Editing a minibinder against a sensory rhodopsin transducer

The target is a sensory rhodopsin transducer from an uncultured Acetatifactor species, or possibly one domain of it. Its binding site consists mostly of loops, where hydrophobic side chains lie among charged ones and exposed backbone. The binder is an 88-residue miniprotein.

Target sequence: MSEIGYKHYMFVDGDLPGNGEDPELPGHEALMITNRHDRDAHIRVTLYFEDREPVEGLHITVPARRVVCHRTDLPFGEEGCRIPFGQYSLELESDIPVCASFGRLDRRHDLGYYVTGYCAV

Starting binder sequence: NSAVRKLVADAMSFYRVFFKQKLDKSDPKEFDIDANLKELRQEAKEHVLKDARKQNLKVDEKEVDKELDKAVKAFRKEAEKMLEKALQ

The predicted pose of the binder on its target:
């Protein structure tokens, strides 16, 4: 199996937007993670903020040979934590390599885009 | 009423995790549970009011206080168990 993916990610530009003009179509963010391996991936998540200490101890499991989508504007992680609106960064530490991407739909200006991240082993 | 309860529940879901983290990083013999619950309530209230504004919801601040008092009172029992276990 060719080696792709990383164990450590930092997505520096999380920003949970408020609703736009249509409350039925709120803005949101999504963390997409694919696990190509034959065992579950266990991921620790740390949230960094502008004005408070980081929140550590959030967890995500990505089953073997699956993709998951985690909305950061909904109860997040196994802990069901609602992330505050506004600016934050999202750090992932996985016990096995995974492939991850992060995107935002910003209904304040009807813009969708992917947020770049940094990765390491 | 149901909107306020949801806003309070959402805020508490975040601050519960943050509270546990502070306790885990503290010397349990020096952890002031009353001061930390007071801080949690203050921060959760600010969180509720900010979330309401971001969602264009008008909320009665007295109703927010009432729901927060209930939620913090319920969480206090859990927080006391966490501290008791940490002291063992």
């Amino acid at each position: 199996m060719s080696e792709i993916g990383y164990k450590h990610y930092m997505f520096v530009d999380g920003d949970l937007p408020g609703n736009g003009e249509d409350p039925e179509l709120p803005g949101h963010e999504a963390l997409m993670i694919t696990n190509r391996h034959d065992r579950d991936a266990h991921i620790r998540v740390t949230l960094y903020f502008e004005d408070r200490e980081p929140v550590e101890g959030l967890h995500i499991t990505v089953p073997a040979r699956r993709v998951v989508c985690h909305r950061t504007d909904l109860p997040f992680g196994e802990e069901g934590c609602r992330i505050p609106f506004g600016q934050y960064s999202l750090e992932l530490e996985s016990d096995i390599p995974v492939c991850a991407s992060f995107g935002r739909l910003d209904r304040r200006h009807d813009l969708g885009y992917y947020v770049t991240g940094y990765c390491a082993v | 009423n149901s909107a306020v309860r949801k806003l309070v529940a959402d805020a508490m879901s975040f601050y519960r995790v943050f509270f546990k983290q502070k306790l885990d990083k503290s010397d349990p013999k020096e952890f002031d549970i009353d001061a930390n619950l007071k801080e949690l309530r203050q921060e959760a209230k600010e969180h509720v009011l900010k979330d309401a504004r971001k969602q264009n919801l008008k909320v009665d601040e007295k109703e927010v206080d009432k729901e927060l008092d209930k939620a913090v009172k319920a969480f206090r029992k859990e927080a006391e168990k966490m501290l008791e276990k940490a002291l063992q």

All structures and outcomes here are computed by a structure prediction model, not measured, and real binding may differ.

The binder starts with two helices against the site. On helix 1, Phe14 lies among the target's Phe49, Arg52, Val55, Cys81 and Pro84, and the binder's Val17 meets target Leu58 and Cys81. Helix 2 runs past target Pro84 and Phe85. Each round edits the best design so far, called the baseline, and is compared with it.

Round 1 tries D10Y, E43W and D51L, and gives a poorer predicted binder. Binder Asp10, on helix 1, forms a salt bridge with target Arg82, while on helix 2 Glu43 grazes target Arg52 and Asp51 rests against target Phe85. The bulkier, neutral replacements cannot keep that bridge, but the model cannot place the variant reliably, so their contacts are unknown.

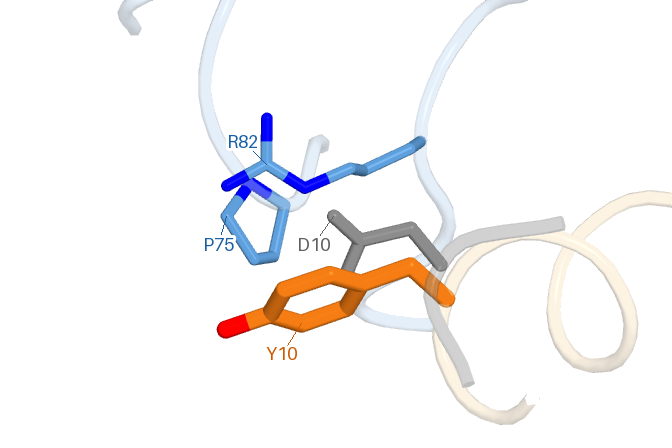
D10Y is shown near target Pro75 and Arg82, with the old side chain gray, the new one orange and the target's residues blue. Dashes in these pictures mark polar contacts in a single prediction; only those that persist from model to model count as bonds in the text.

Round 2, with D10V, F18Y and H47Y, is disfavored by the calculation. In the baseline, Phe18 on helix 1 touches target Glu53 and Val55, and His47 on helix 2 touches target Pro84. Both side chains grow while the charge at binder position 10 disappears again, and no dependable complex emerges to separate these effects.

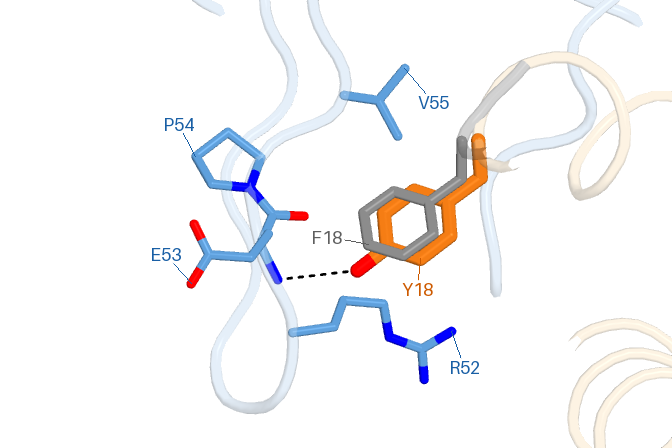
F18Y is shown beside target Arg52, Glu53, Pro54 and Val55.

In round 3, F14V and Q21I are predicted to be damaging. Valine probably cannot fill the space occupied by binder Phe14. Isoleucine lacks the amide with which Gln21, further along helix 1, hydrogen-bonds to the backbone of target Pro54 and Glu56. Either loss could matter, though the variant's placement is uncertain.

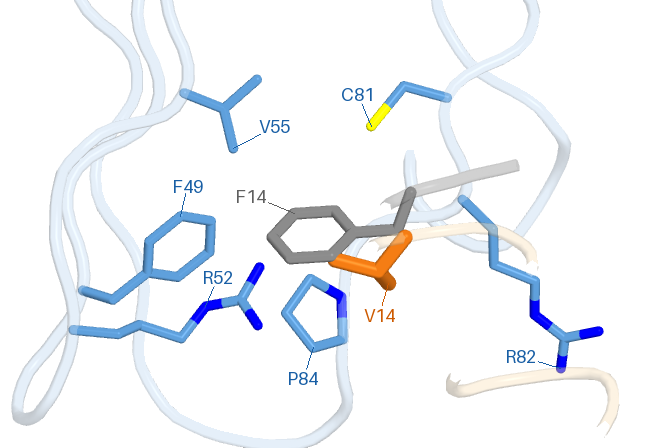
F14V is shown among target Phe49, Arg52, Val55, Cys81 and Pro84.

Round 4 pairs K25N with D51I and is expected to reduce affinity. Asparagine cannot supply the salt bridge from Lys25 on helix 1 to target Glu56, and isoleucine removes a polar group beside target Phe85. The model settles on no clear arrangement.

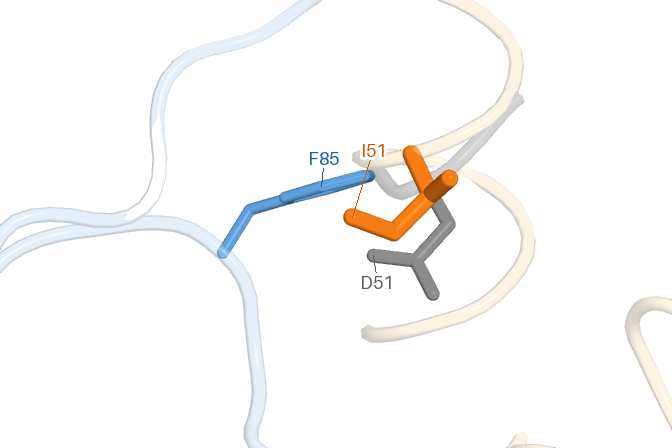
D51I is shown by target Phe85, with the variant laid onto the baseline's pose.

Round 5 brings Y15P, F18Y and E43H, and the variant is less likely to bind, by the model. Binder Tyr15 lies against target Arg52 and hydrogen-bonds to it. Proline cannot make that side-chain bond and may distort helix 1, but with three edits and no trustworthy complex this remains a guess.

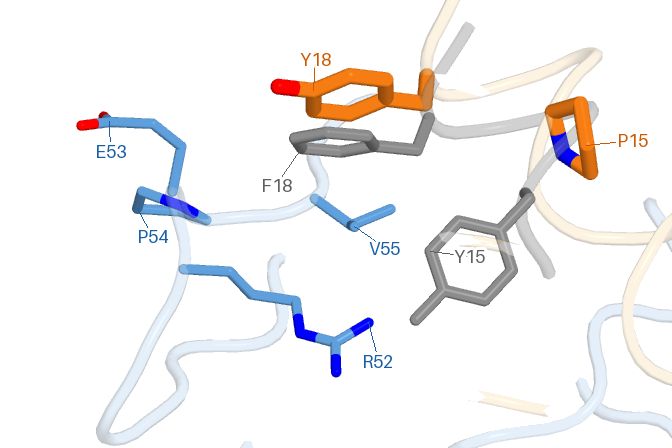
F18Y and Y15P are shown with target Arg52, Glu53, Pro54 and Val55.

Round 6 tests F18Q and H47Q, which the calculation disfavors. Flexible amides replace the binder rings that meet target Val55 and Pro84. Poorer cover for those nonpolar groups is one possible cause, although the new contacts cannot be read with confidence.

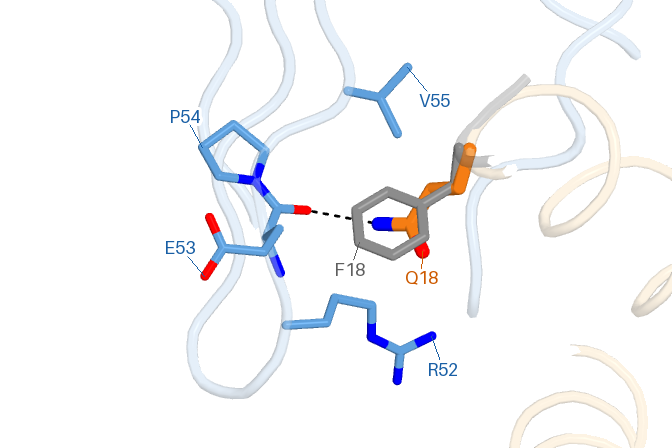
F18Q is shown near target Arg52, Glu53, Pro54 and Val55.

Round 7 makes D10S alone, and it is predicted to be damaging. Serine is short and neutral, so it cannot form a salt bridge with target Arg82, and the binder no longer has a well-defined position. This isolated edit suggests that the charge pair helps anchor helix 1.

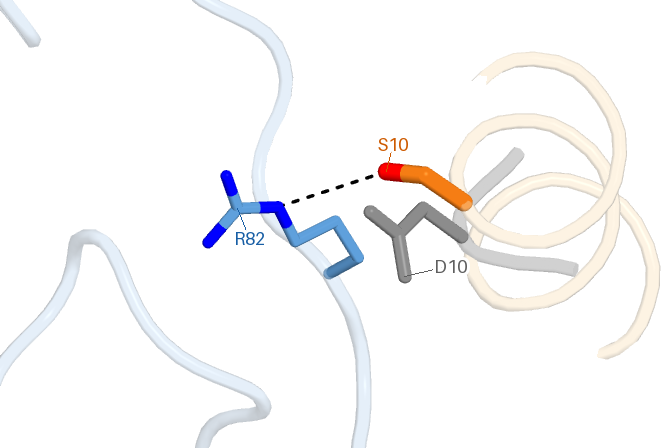
D10S is shown with target Arg82.

In round 8, D10L, K25R and D51S yield a poorer predicted binder. Arginine keeps the positive charge that suits target Glu56, but leucine offers no charge to target Arg82, and serine offers less surface to target Phe85. The docking is unreliable, though the outcome agrees with round 7.

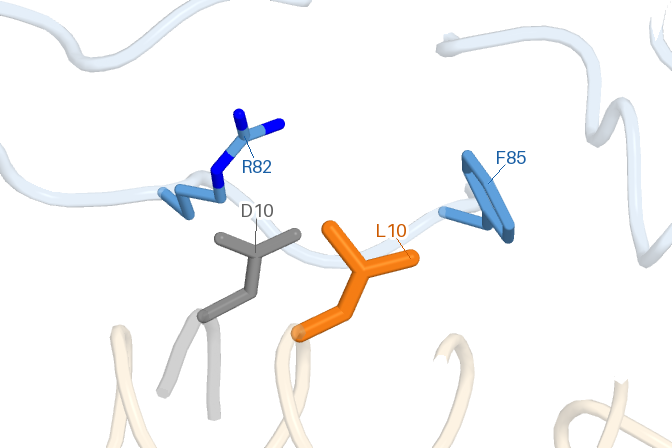
D10L is shown near target Arg82 and Phe85.

Round 9 combines Q21N, D51E and K54Y, and is expected to enhance affinity. Binder Asn21 keeps the hydrogen bond to the backbone of target Glu56 but gives up the one to Pro54. Binder Glu51, one carbon longer than aspartate, now touches target Pro84 as well as Phe85 and hydrogen-bonds to the Phe85 backbone. Also on helix 2, Tyr54 covers target Phe85 and Gly86, where lysine met only Phe85. The closer fit to this loop plausibly outweighs a new approach of like charges, binder Lys50 and target Arg52. All three edits enter the baseline, with no way to divide the credit.

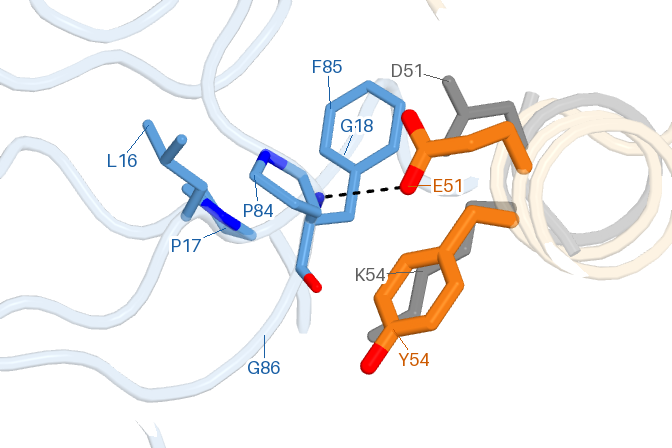
K54Y and D51E are shown with target Pro17, Pro84, Phe85 and Gly86.

Round 10 introduces F14A, F18D and E51Q, and is strongly disfavored by the calculation. Alanine removes the broadly engaged ring of binder Phe14, aspartate would bring a negative charge near target Glu53, and glutamine neutralizes binder Glu51. Each might contribute, but the model finds no convincing complex to inspect.

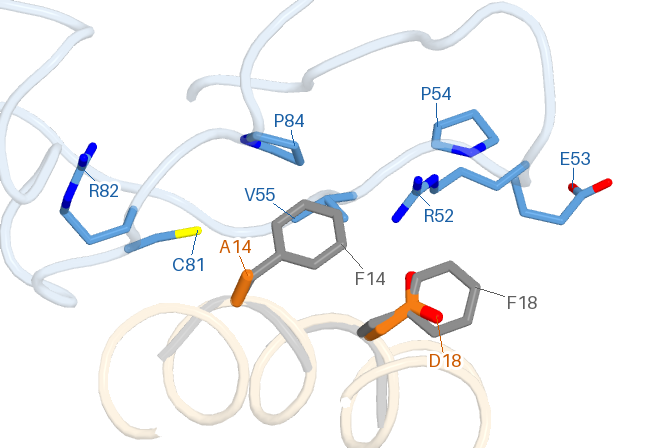
F14A and F18D are overlaid on the baseline's pose, near target Arg52, Glu53, Val55, Cys81 and Pro84.

In round 11, Q55L is predicted to be advantageous. At this helix 2 position both residues lie against target Phe85, and nonpolar leucine may be the better partner for an aromatic ring. The backbone of binder Leu55 also gains a hydrogen bond to target Asn19. The edit is carried forward.

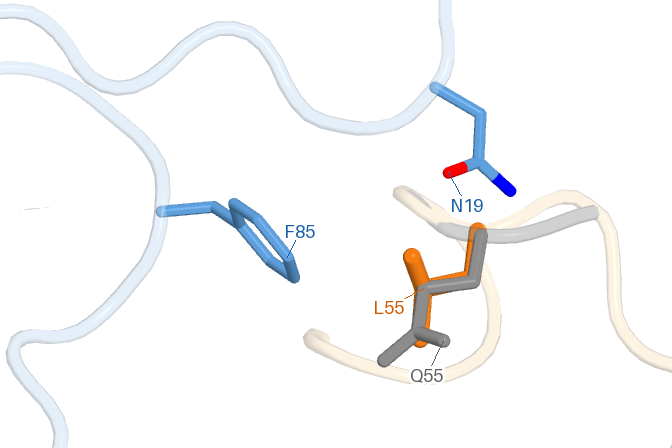
Q55L is shown with target Asn19 and Phe85.

Round 12 tries K38A, which is predicted to be tolerated, with little change. Neither lysine nor alanine at this helix 2 position keeps up any contact with the target, which probably explains the indifference. The baseline retains Lys38.

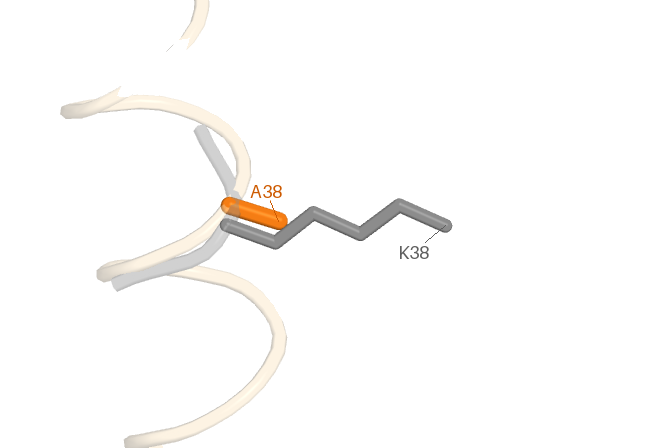
K38A is shown with no target residue close enough to draw.

Round 13, with D10W, H47Q and E51D, gives a poorer predicted binder. Binder Trp10 lies against target Arg82 and Phe85 but forms no salt bridge. Binder Gln47 still meets target Pro84 and adds a hydrogen bond to Arg52. The binder's shorter Asp51 keeps its bond to the target's Phe85 backbone but loses touch with Pro84. The gains apparently fail to cover the losses.

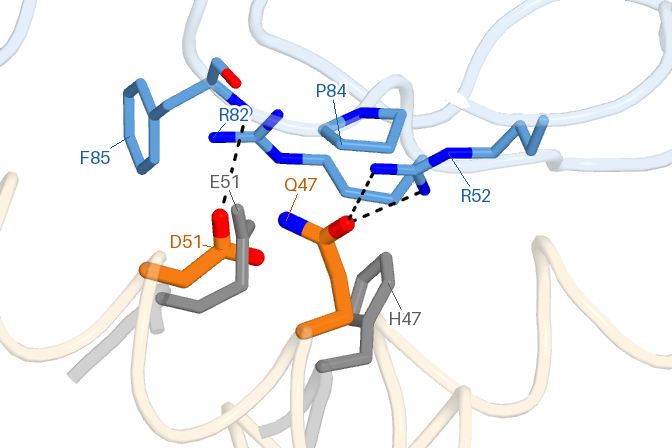
E51D and H47Q are shown with target Arg52, Arg82, Pro84 and Phe85.

Round 14 isolates D10W, which is expected to reduce affinity greatly. Tryptophan again contacts target Arg82 and Phe85, so added surface seems a poor substitute for the charge pair. The milder outcome of round 13 suggests that its other two edits together softened the damage.

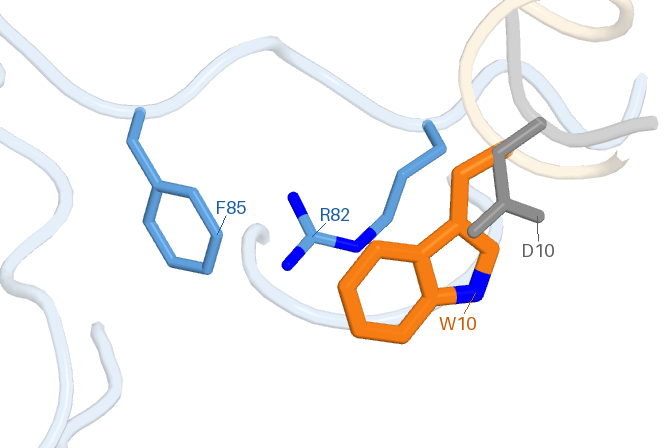
D10W is shown beside target Arg82 and Phe85.

In round 15, F18K, E51W and Y54I make the design far less likely to bind, by the model. Lysine would put a charge beside target Val55. Along the target's Phe85 loop, the binder trades a hydrogen-bonding carboxylate for a bulky ring and a flat tyrosine for a branched side chain. The complex is too uncertain to show which matters most.

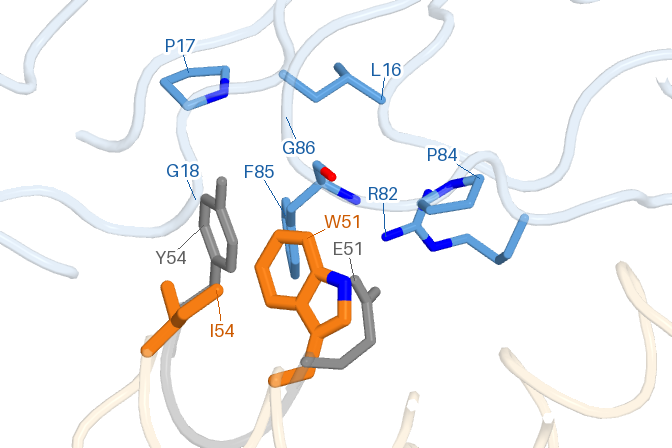
E51W and Y54I are overlaid on the baseline's pose, near target Pro17, Pro84, Phe85 and Gly86.

Round 16 pairs S13A with E51R and is predicted to be very damaging. Ser13 on helix 1 hydrogen-bonds to the backbone of target Gly80 and Arg82, whereas alanine only brushes that loop. Binder Arg51 still touches target Phe85 but loses the backbone bond and brings positive charge close to target Arg82. Binder Leu55 also leaves target Phe85, Tyr54 shifts from target Gly86 to Pro17, and Asn21 picks up target Val55. Lost hydrogen bonds and repulsion are likely causes.

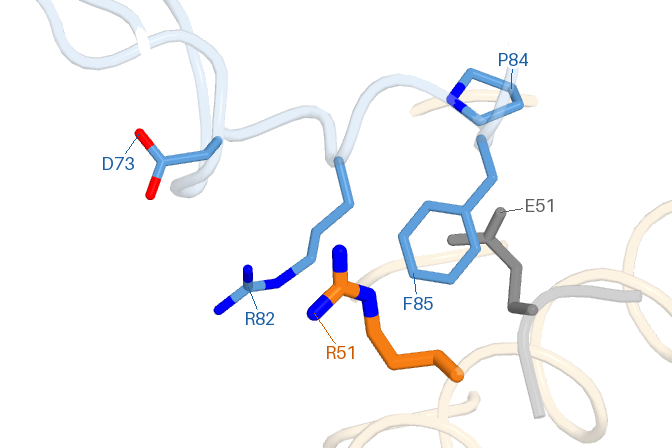
E51R is shown with target Asp73, Arg82, Pro84 and Phe85.

Round 17 tests F18V and H47Q, and the calculation favors them. Binder Val18 only skims target Val55, while Gln47 keeps histidine's contact with target Pro84. Binder Tyr54 moves from target Gly86 to Pro17, and binder Lys25 loses its salt bridge to target Glu56. These contacts do not explain the gain. The contrast with round 6 hints that valine suits position 18 better than glutamine does, but the baselines differ. Both edits are kept.

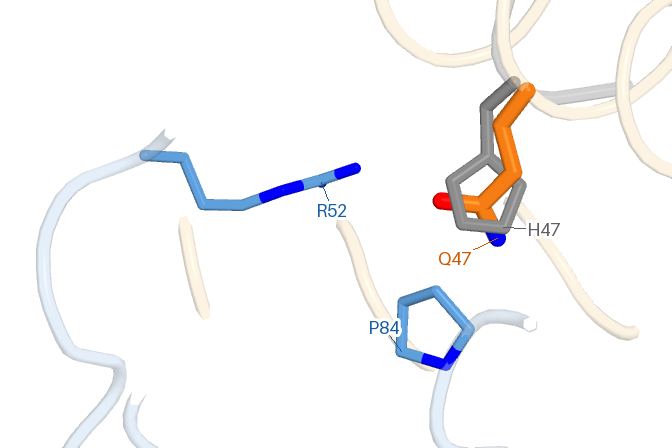
H47Q is shown with target Arg52 and Pro84.

In round 18, D10E and Y15Q leave predicted binding about the same. Binder Glu10 preserves the salt bridge to target Arg82. Binder Gln15 loses tyrosine's hydrogen bond to target Arg52, perhaps offset by salt bridges from binder Glu43 to that arginine and from binder Lys25 to target Glu56. Neither edit is adopted.

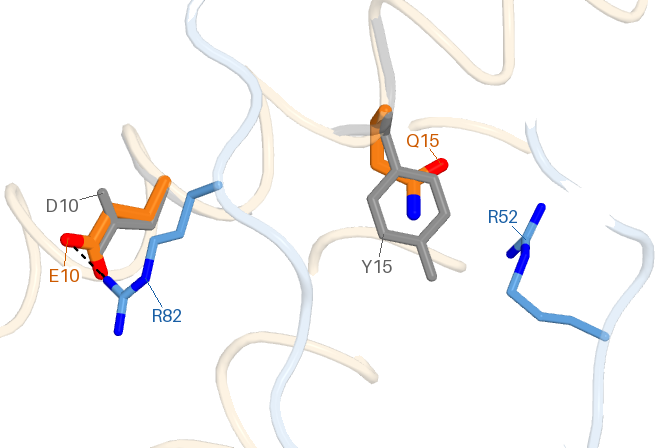
D10E and Y15Q are shown with target Arg52 and Arg82.

Round 19 brings S13P, Y15F and N21Q, giving a much poorer predicted binder. Without their hydroxyls, binder positions 13 and 15 lose hydrogen bonds to the target's Arg82 backbone and Arg52, respectively, and proline may also strain helix 1. Binder Gln21 regains the bond to the backbone of target Pro54, though it no longer rests against Glu56.

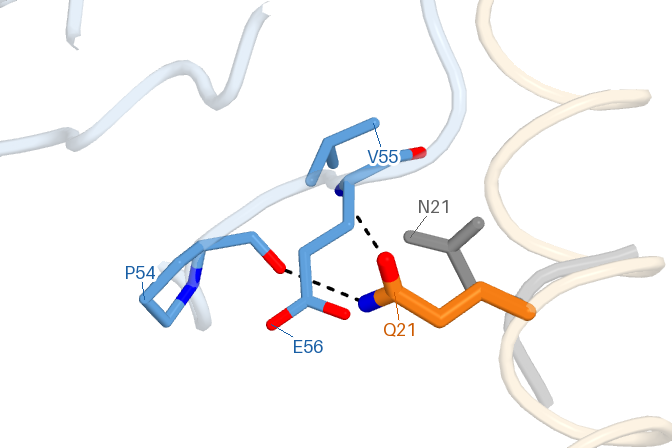
N21Q is shown with target Pro54, Val55 and Glu56.

The best design overall comes from round 17 and carries F18V, Q21N, H47Q, D51E, K54Y and Q55L. It is a far better predicted binder than the start, and its interface is modelled with confidence.

Final binder sequence: NSAVRKLVADAMSFYRVVFKNKLDKSDPKEFDIDANLKELRQEAKEQVLKEARYLNLKVDEKEVDKELDKAVKAFRKEAEKMLEKALQ

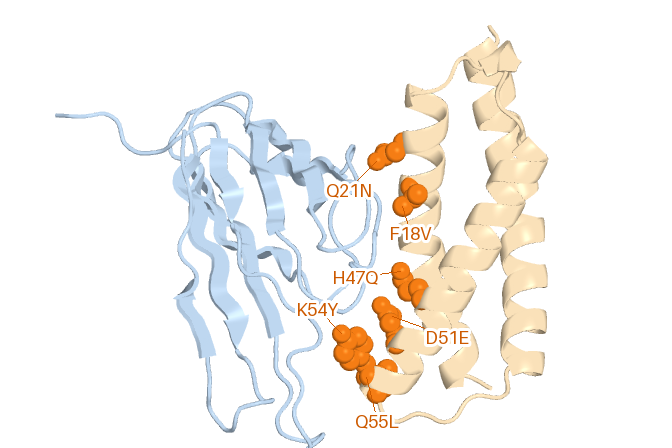
The whole final complex is shown with the target pale blue, the binder pale orange and the side chains that differ from the start as orange spheres.

On binder helix 1, the predictions most clearly favor an acidic residue at position 10, opposite target Arg82. They also favor keeping a hydrophobic center of Phe14 and Val17 against the target patch around Val55 and Cys81, although Phe14 changes only alongside other edits and Val17 is never varied. Around that center, the binder's polar Ser13, Tyr15 and Asn21 supply hydrogen bonds to the target's Arg82 backbone, Arg52 and Glu56 backbone, respectively. Binder position 18 does not need a ring.

On binder helix 2, the favored combination is Gln47 against target Pro84, Glu51 bonding to the target's Phe85 backbone, and aromatic Tyr54 and nonpolar Leu55 against that same phenylalanine. The predictions argue against neutral residues at position 10. Less directly, since the evidence comes from combined edits, they argue against shrinking Phe14, putting proline in helix 1, placing a charge at position 18, or using a bulky or positive side chain at position 51.